# Side-chain changes in a minibinder for a Siphonobacter nucleotide kinase

The binder covered one face of a helix and the neighbouring strands and loops of its target, a nucleotide kinase (possibly a single domain) from an unclassified Siphonobacter. Every structure was predicted, and every effect reflects a computed assessment of the interface, not a measurement.

Target sequence: MKIGNIILLTGNFGIGKSSIIQGEGRQEGRFYVHSNGWQVLGDRNGADVALKNISKADLLNGLRNYPGNLIITGVYFQSHKDLDIYSKYHHLHVIFLRTSKANNRLRIKSRGGKWNEQTWAENHNSLLKLFDLCTRKRITRLVMDNDRPLDVVRAEFWQYLNSLGNENPGTT

Starting binder sequence: MSFRSTREFFEDYAEYLENRRERGEGDIEEFEYEERPDDDDDYYRREVRYRTRDGDEYIVRFRVRR

This is the structural model for those sequences.
Amino acid sequence: MKIGNIILLTGNFGIGKSSIIQGEGRQEGRFYVHSNGWQVLGDRNGADVALKNISKADLLNGLRNYPGNLIITGVYFQSHKDLDIYSKYHHLHVIFLRTSKANNRLRIKSRGGKWNEQTWAENHNSLLKLFDLCTRKRITRLVMDNDRPLDVVRAEFWQYLNSLGNENPGTT
Amino acid sequence: MSFRSTREFFEDYAEYLENRRERGEGDIEEFEYEERPDDDDDYYRREVRYRTRDGDEYIVRFRVRR
């Protein structure tokens, strides 16, 4: 019935989502394919580059023909309609990667970036709306604390994803 | 430190729900907030429950490390 899992990795800007999803693999078309079988839509940094020469609607509708385990990240991939597409043929899990506001600001400043309070607040509110949307749709969701060292968070993230891998070829 | 970001997210989400109910936005009719003990003394639980006008009930639980 379901053809795999989709992890939608969300979080405010500058918290390290792309760093969390890094791993050994290679680019294959519109996906970065990890050696462990998980496939990142777009490149190893996220989904934005997957939109080259294709509409979002066509890209996402094509996922119904793409069995296996997928990782999607990016603000343009989190709408009500997007979630419906992800849930139809895959088991959808939404991960809310979180830091405190203070730590988010410190991390951005420590890397030479500029802190924008209004942008942070707007994205934060959008994440609250998304969390409630997942609640209303009864979609599996979890909040993952990113106030910890990157290696610890990355290990927790991949441990969770690996626990889901039992739904791949062994079921067919 | 991990406790602060999770606690802050839960508090902001509960406030978001309450504000929607108060402004009449969406379909939220009834709203409750509770804090409960956990079986593990290093944790406690926070819970938000709300009901919509069509009778559906939603429960969101956070397990928070002390």
């Amino acid at each position: 019935m379901k053809i795999g899992n989709i992890i939608l990795l969300t979080g405010n800007f500058g918290i390290g989502k792309s760093s969390i999803i890094q791993g050994e693999g290679r680019q294959e078309g519109r996906f970065y394919v990890h050696s462990n079988g998980w496939q990142v839509l777009g490149d190893r940094n996220g989904a934005d580059v997957a939109l080259k020469n294709i509409s979002k609607a066509d890209l996402l509708n094509g996922l119904r023909n793409y069995p296996g385990n997928l990782i999607i990240t990016g603000v343009y991939f989190q709408s009500h309609k997007d979630l419906d597409i992800y849930s139809k043929y895959h088991h959808l899990h939404v991960i809310f990667l979180r830091t405190s506001k203070a730590n988010n600001r410190l991390r951005i400043k420590s890397r030479g970036g500029k802190w924008n309070e209004q942008t942070w607040a707007e994205n934060h509110n959008s994440l609250l709306k998304l969390f409630d949307l997942c609640t209303r749709k009864r979609i599996t969701r979890l909040v993952m604390d990113n106030d910890r060292p990157l290696d610890v968070v990355r290990a927790e993230f991949w441990q969770y994803l690996n626990s889901l891998g039992n739904e791949n070829p062994g079921t067919t | 430190m991990s406790f602060r970001s999770t606690r802050e997210f839960f508090e902001d989400y509960a406030e978001y729900l309450e504000n929607r109910r108060e402004r009449g936005e969406g379909d939220i009719e009834e709203f409750e907030y509770e804090e409960r003990p956990d079986d593990d003394d290093d944790y406690y639980r926070r819970e938000v429950r709300y009901r919509t006008r069509d009778g559906d009930e939603y429960i969101v639980r956070f397990r928070v490390r002390r």

On the target, hydrophobic Leu128, Phe131 and Val143 lay beside charged Asp132, Arg136 and Arg138. Below, positions up to 66 are the binder's and all higher numbers are the target's.

Candidate 1. The change p.Tyr50Lys replaced a second-strand tyrosine that hydrogen-bonded to target Asp132 and Arg136. Predicted binding fell sharply relative to the starting design, and no reliable pose emerged. Lysine could pair with Asp132, but its positive charge probably suited neighbouring Arg136 poorly.

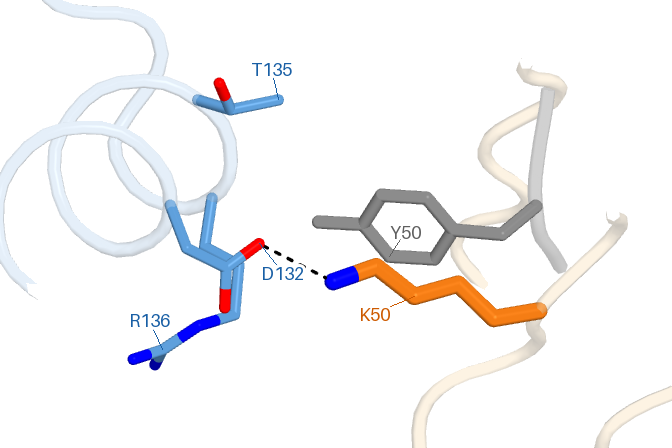
The change p.Tyr50Lys beside target Asp132, Thr135 and Arg136, with the old side chain gray, the new one orange and target residues blue. Each close-up shows one of several predicted models, with close polar atoms joined by dashes; the text goes by what most predictions agree on, which may be fewer bonds.

Candidate 2. This combined p.Ser5Ala, p.Asn19Asp and p.Arg46Leu. Ser5, in the binder's helix, grazed target Arg98; the others made no lasting contact. Together they appeared highly favorable to predicted binding, and all three entered the running best. Ala5 packed against Val143, Phe9 gained Phe96, and Tyr16 gained Asn125. Alanine's methyl group may have suited this nonpolar spot, although its contribution was not isolated.

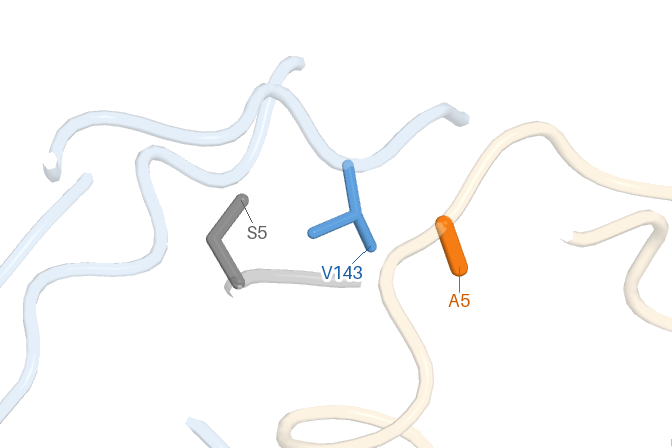
The change p.Ser5Ala beside target Val143.

Candidate 3. The changes were p.Tyr13Leu, p.Arg20Tyr and p.Glu57Asp. Helical Tyr13 packed on target Phe131 and Asp132 and hydrogen-bonded to Asp132 and Thr135; Arg20 had no stable contact, and Glu57 only brushed Arg138. The predicted effect, judged against the running best, was a large reduction, with no dependable pose. Losing Tyr13's ring and hydroxyl was a plausible cause.

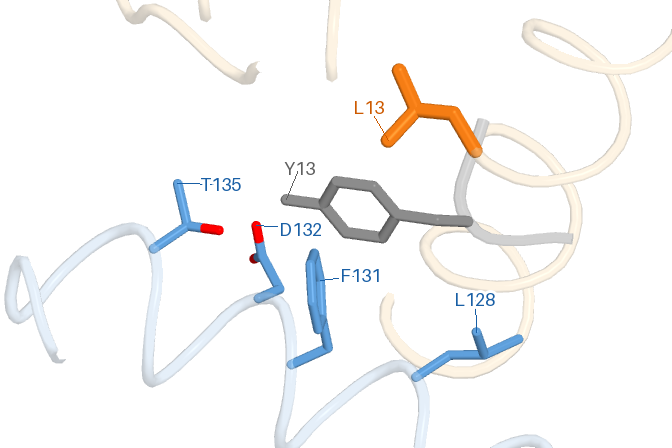
The change p.Tyr13Leu near target Leu128, Phe131, Asp132 and Thr135.

Candidate 4. In the N-terminal loop, p.Phe3His replaced a ring that rested on target Arg141. The variant was predicted to be the stronger binder and became the running best. His3 packed on Asp145, while Ala5 moved from Val143 to Arg98, Thr99 and Ser100. The smaller, polar ring probably suited the acidic Asp145 and let the start of the helix settle against the target's loop.

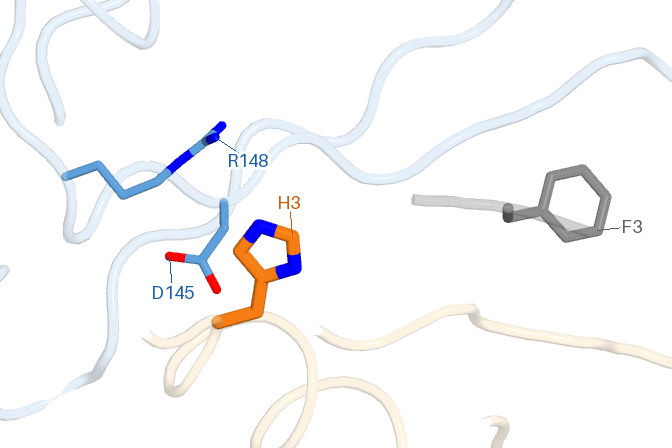
The change p.Phe3His near target Asp145 and Arg148.

Candidate 5. This carried p.Ala5Asp, p.Asp12Glu and p.Phe62Tyr. Ala5 nestled among target residues 98–100, Asp145 and Asp147; Asp12 hydrogen-bonded to His124 and touched Leu128; third-strand Phe62 packed on Phe131 and Val143. Computed binding moved steeply downward. The pose shifted, and none of the three new residues kept a stable contact. A carboxylate at position 5 may have been repelled by the two target aspartates, though either other change could have contributed.

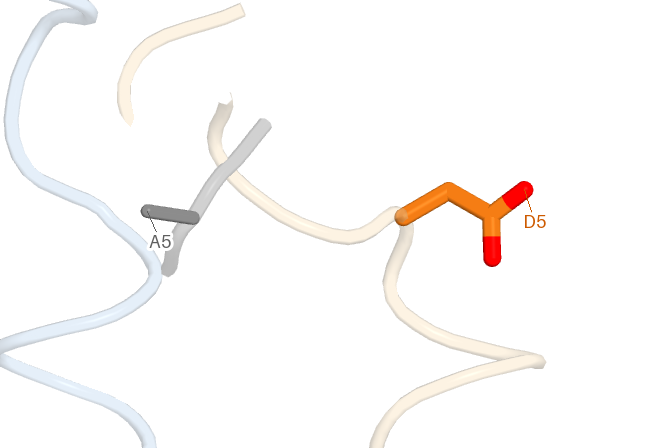
The change p.Ala5Asp, with no target residue close enough to draw.

Candidate 6. The helix received p.Glu8Asp, p.Tyr13Trp and p.Tyr16Asn. Glu8 formed a salt bridge with target Arg98 and contacted Ser100 and the Lys101 backbone, Tyr13 engaged Phe131 and Asp132, and Tyr16 lay across Leu128, Lys129 and Asp132. The set appeared strongly unfavorable to predicted binding. Asp8 kept only the salt bridge, Trp13 packed but lost the hydrogen bond to Asp132, and Asn16 reached only Leu128. Shorter side chains and the missing hydroxyl at position 13 probably weakened the helix's hold.

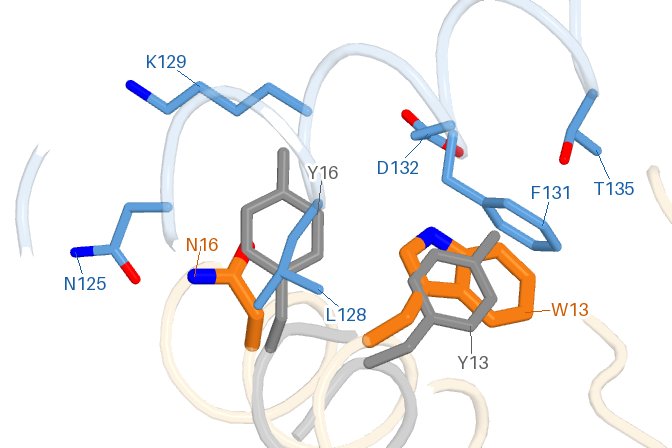
The changes p.Tyr13Trp and p.Tyr16Asn near target Leu128, Lys129, Phe131 and Asp132.

Candidate 7. The changes were p.Ser2Asn, p.Asp27Glu and p.Val60Phe. Ser2 skimmed target Asp145, loop residue Asp27 paired with Arg136, and third-strand Val60 packed on Phe131. The computed effect was a large reduction, and the model found no convincing pose. Since Glu27 preserved the charge, crowding of Phe131 by the bulky Phe60 seemed a likelier explanation.

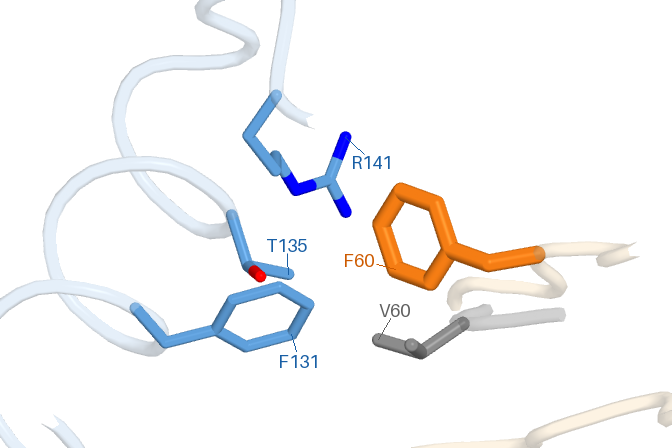
The change p.Val60Phe near target Phe131, Thr135 and Arg141.

Candidate 8. This paired p.Phe9Met with p.Glu57Gln. Helical Phe9 packed among target Arg98, Leu128, Phe131 and Val143, and the Glu57 backbone hydrogen-bonded to Arg138. The variant was predicted to be the weaker binder. Met9 kept Phe131 and Val143 and reached Phe96 but lost Arg98 and Leu128, while Gln57 only grazed Arg138. Flexible methionine may have filled the hydrophobic site less fully than a ring.

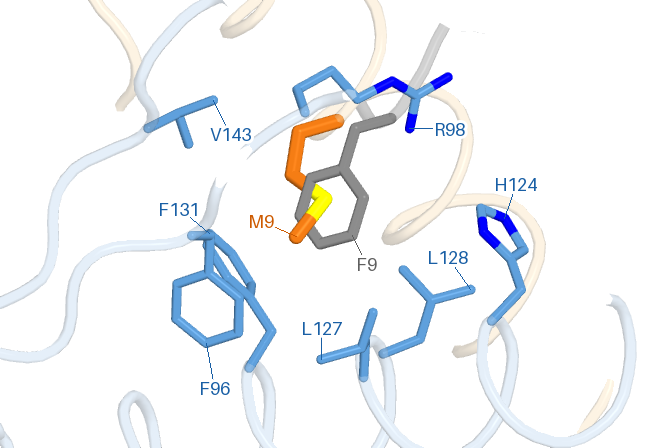
The change p.Phe9Met among target Phe96, Arg98, Leu128, Phe131 and Val143.

Candidate 9. The single change p.Tyr13Thr replaced the tyrosine that packed on target Phe131 and hydrogen-bonded to Asp132. Predicted binding dropped steeply, leaving no reliable pose. Threonine retained a hydroxyl but was probably too short to use it here. With the leucine and tryptophan variants, this suggested a need for both tyrosine's ring and the hydroxyl at its tip.

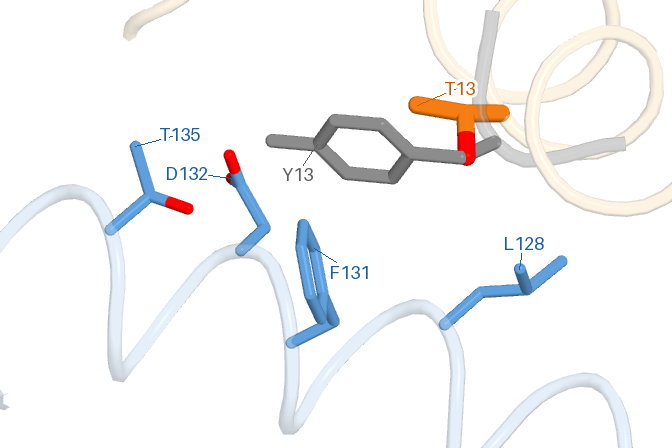
The change p.Tyr13Thr near target Leu128, Phe131, Asp132 and Thr135.

Candidate 10. Here p.Phe9Tyr accompanied p.Tyr58Leu. Phe9 occupied the hydrophobic site, and third-strand Tyr58 lay against target Thr135, Arg136 and Arg138. The pair appeared highly unfavorable to modelled binding, and the binder could not be placed with confidence. Burying a hydroxyl at position 9 could have been costly, as could removing a flat ring from beside two arginines.

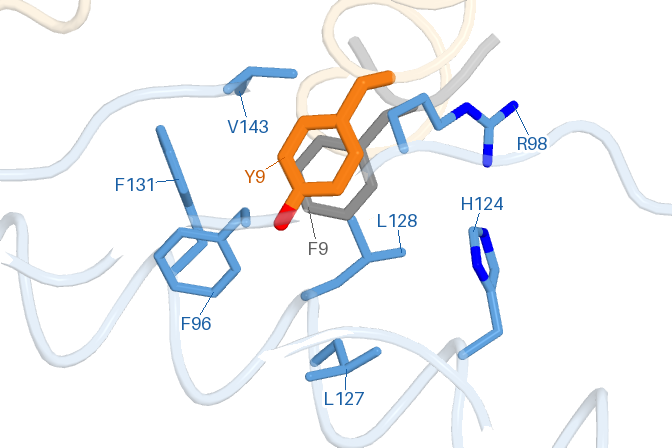
The change p.Phe9Tyr among target Phe96, Leu127, Leu128, Phe131 and Val143.

Candidate 11. The changes were p.Arg4Ala and p.Phe9Arg. Arg4 bonded to target Asp145 through its backbone, while Phe9 sat between Arg98 and nonpolar residues. The predicted effect was a large reduction, without a credible pose. Alanine can make the same backbone bond, so the likelier cause was a positive charge placed in the hydrophobic site beside Arg98.

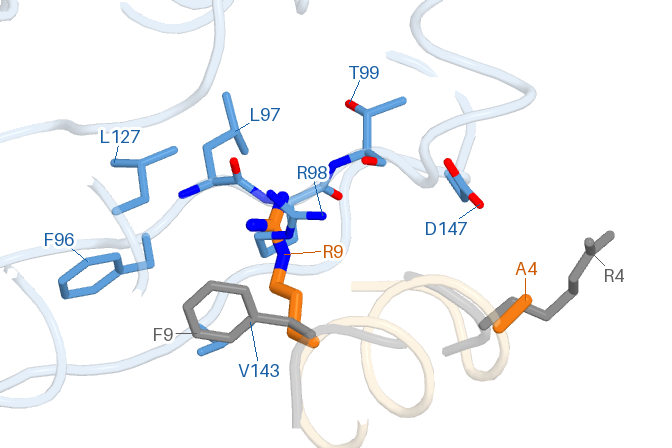
The changes p.Phe9Arg and p.Arg4Ala near target Phe96, Arg98, Val143 and Asp147.

Candidate 12. This combined p.Phe10Ile in the helix with p.Tyr44Glu in the second strand; neither original residue consistently touched the target. The variant was predicted to be the stronger binder, and both changes were carried forward. Neither new residue made a stable contact. Tyr50 gained a hydrogen bond to Arg136, while Tyr16, Glu57 and Phe62 each lost an interaction. The contacts did not clearly explain the gain.

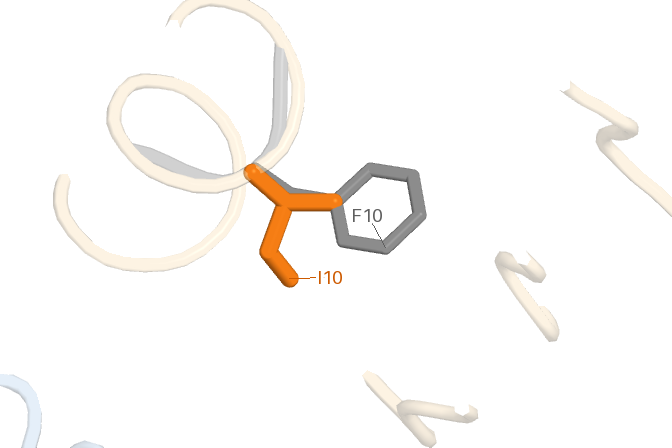
The change p.Phe10Ile, with no target residue close enough to draw.

Candidate 13. The change p.Asp41Pro altered a loop residue with no lasting target contact. Predicted binding stayed about level, and the running best was retained. Pro41 also stayed clear of the target, which probably explained why the lost charge and added rigidity mattered little.

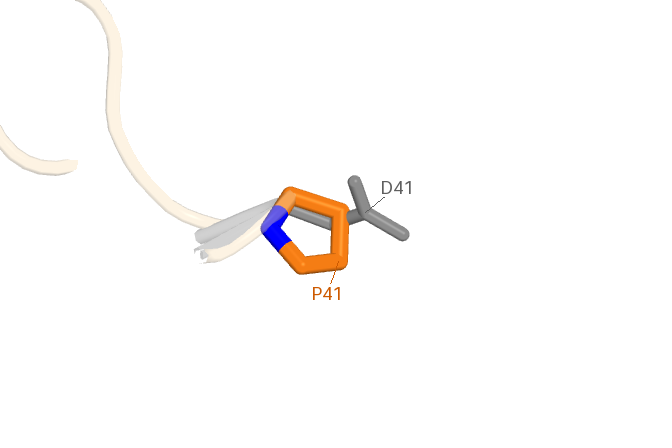
The change p.Asp41Pro, with no target residue close enough to draw.

Candidate 14. This carried p.Thr6Asn, p.Ile28Val and p.Val60Lys. Helical Thr6 packed on target Val143 and hydrogen-bonded to Asp145, Ile28 brushed Arg136, and Val60 touched Phe131. The set appeared strongly unfavorable to predicted binding. Asn6 kept the packing but fewer bonds to Asp145, which His3 and Arg4 also released; Val28 still brushed Arg136. Lys60 approached positively charged Arg141, so repulsion may have compounded a loosened N-terminus.

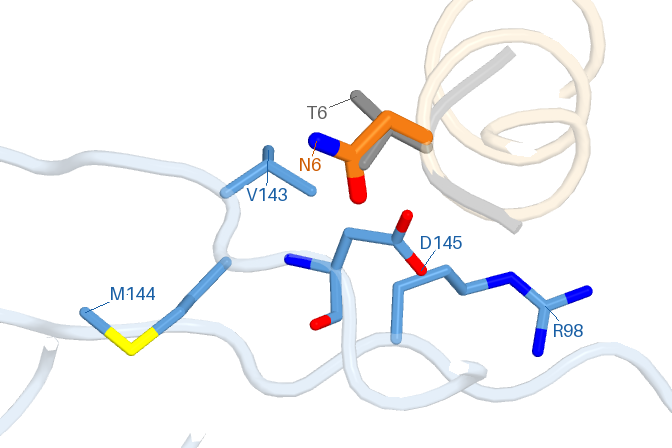
The change p.Thr6Asn near target Arg98, Val143, Met144 and Asp145.

Candidate 15. The changes p.Arg36Tyr, p.Asp41Pro and p.Ile59Arg affected strand and loop positions without steady target contacts. The computed effect was essentially neutral, and they were not adopted. Tyr13 regained a hydrogen bond to Thr135, but the new side chains stayed off the interface, which probably explained the tolerance.

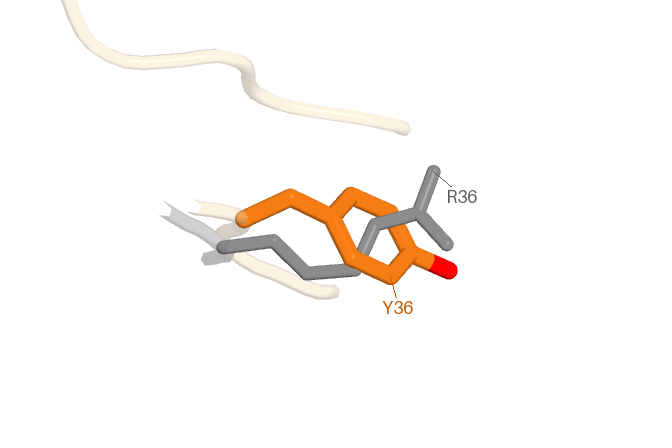
The change p.Arg36Tyr, with no target residue close enough to draw.

Candidate 16. This combined p.Met1His, p.Phe9Leu and p.Tyr50Arg. Met1 rested on target Arg148 and Pro149, Phe9 filled the hydrophobic site, and Tyr50 bridged Asp132 and Arg136. The variant was predicted to be much the weaker binder. His1 lost Pro149, and Leu9 lost Leu127 and Leu128. Arg50 paired with Asp132 but lay close to Arg136, whose salt bridge with Asp27 disappeared. Reduced packing and, as with Lys50, charge repulsion were plausible causes.

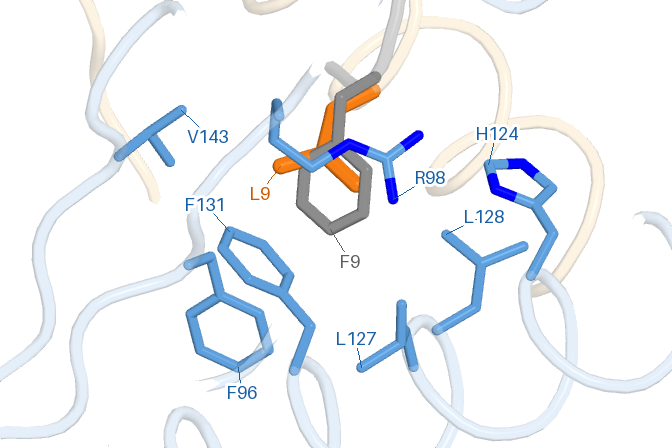
The change p.Phe9Leu among target Arg98, Leu127, Leu128, Phe131 and Val143.

The overall best was candidate 12, carrying p.Phe3His, p.Ser5Ala, p.Phe10Ile, p.Asn19Asp, p.Tyr44Glu and p.Arg46Leu. Its interface was modelled with confidence, and its predicted binding far exceeded that of the starting design.

Final binder sequence: MSHRATREFIEDYAEYLEDRRERGEGDIEEFEYEERPDDDDDYERLEVRYRTRDGDEYIVRFRVRR

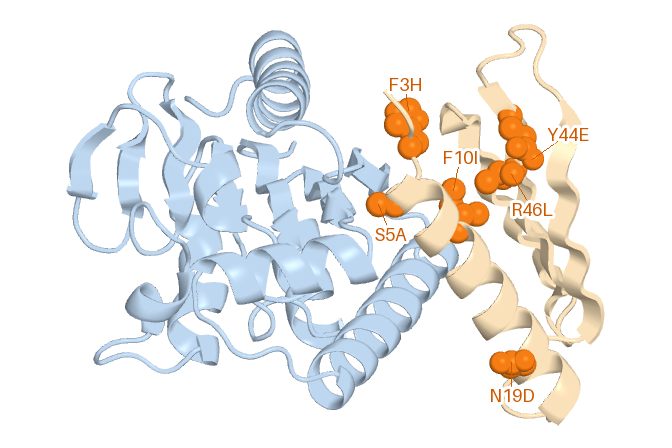
The final complex, with the target pale blue, the binder pale orange and side chains that differ from the start as orange spheres.

The predictions favored phenylalanine at binder position 9, against target Leu127, Leu128, Phe131 and Val143, with compact Val60 and aromatic Phe62 also covering Phe131. They favored tyrosines at 13 and 50 for hydrogen bonds to Asp132, with Tyr50 and acidic Asp27 engaging Arg136. Tyr16 and Tyr58 supplied broad packing, and Asp12 bonded to His124. Around Asp145 and the loop after Arg98, the preferred arrangement was polar His3, small uncharged Ala5, hydrogen-bonding Thr6 and long acidic Glu8.

The predictions disfavored smaller or more polar residues at 9, replacement of Tyr13, positive charge at 50 or 60, bulk at 60 and negative charge at 5. Only the preferences at positions 3, 13 and 50 were supported by single changes; the others were inferred from contacts and combined changes.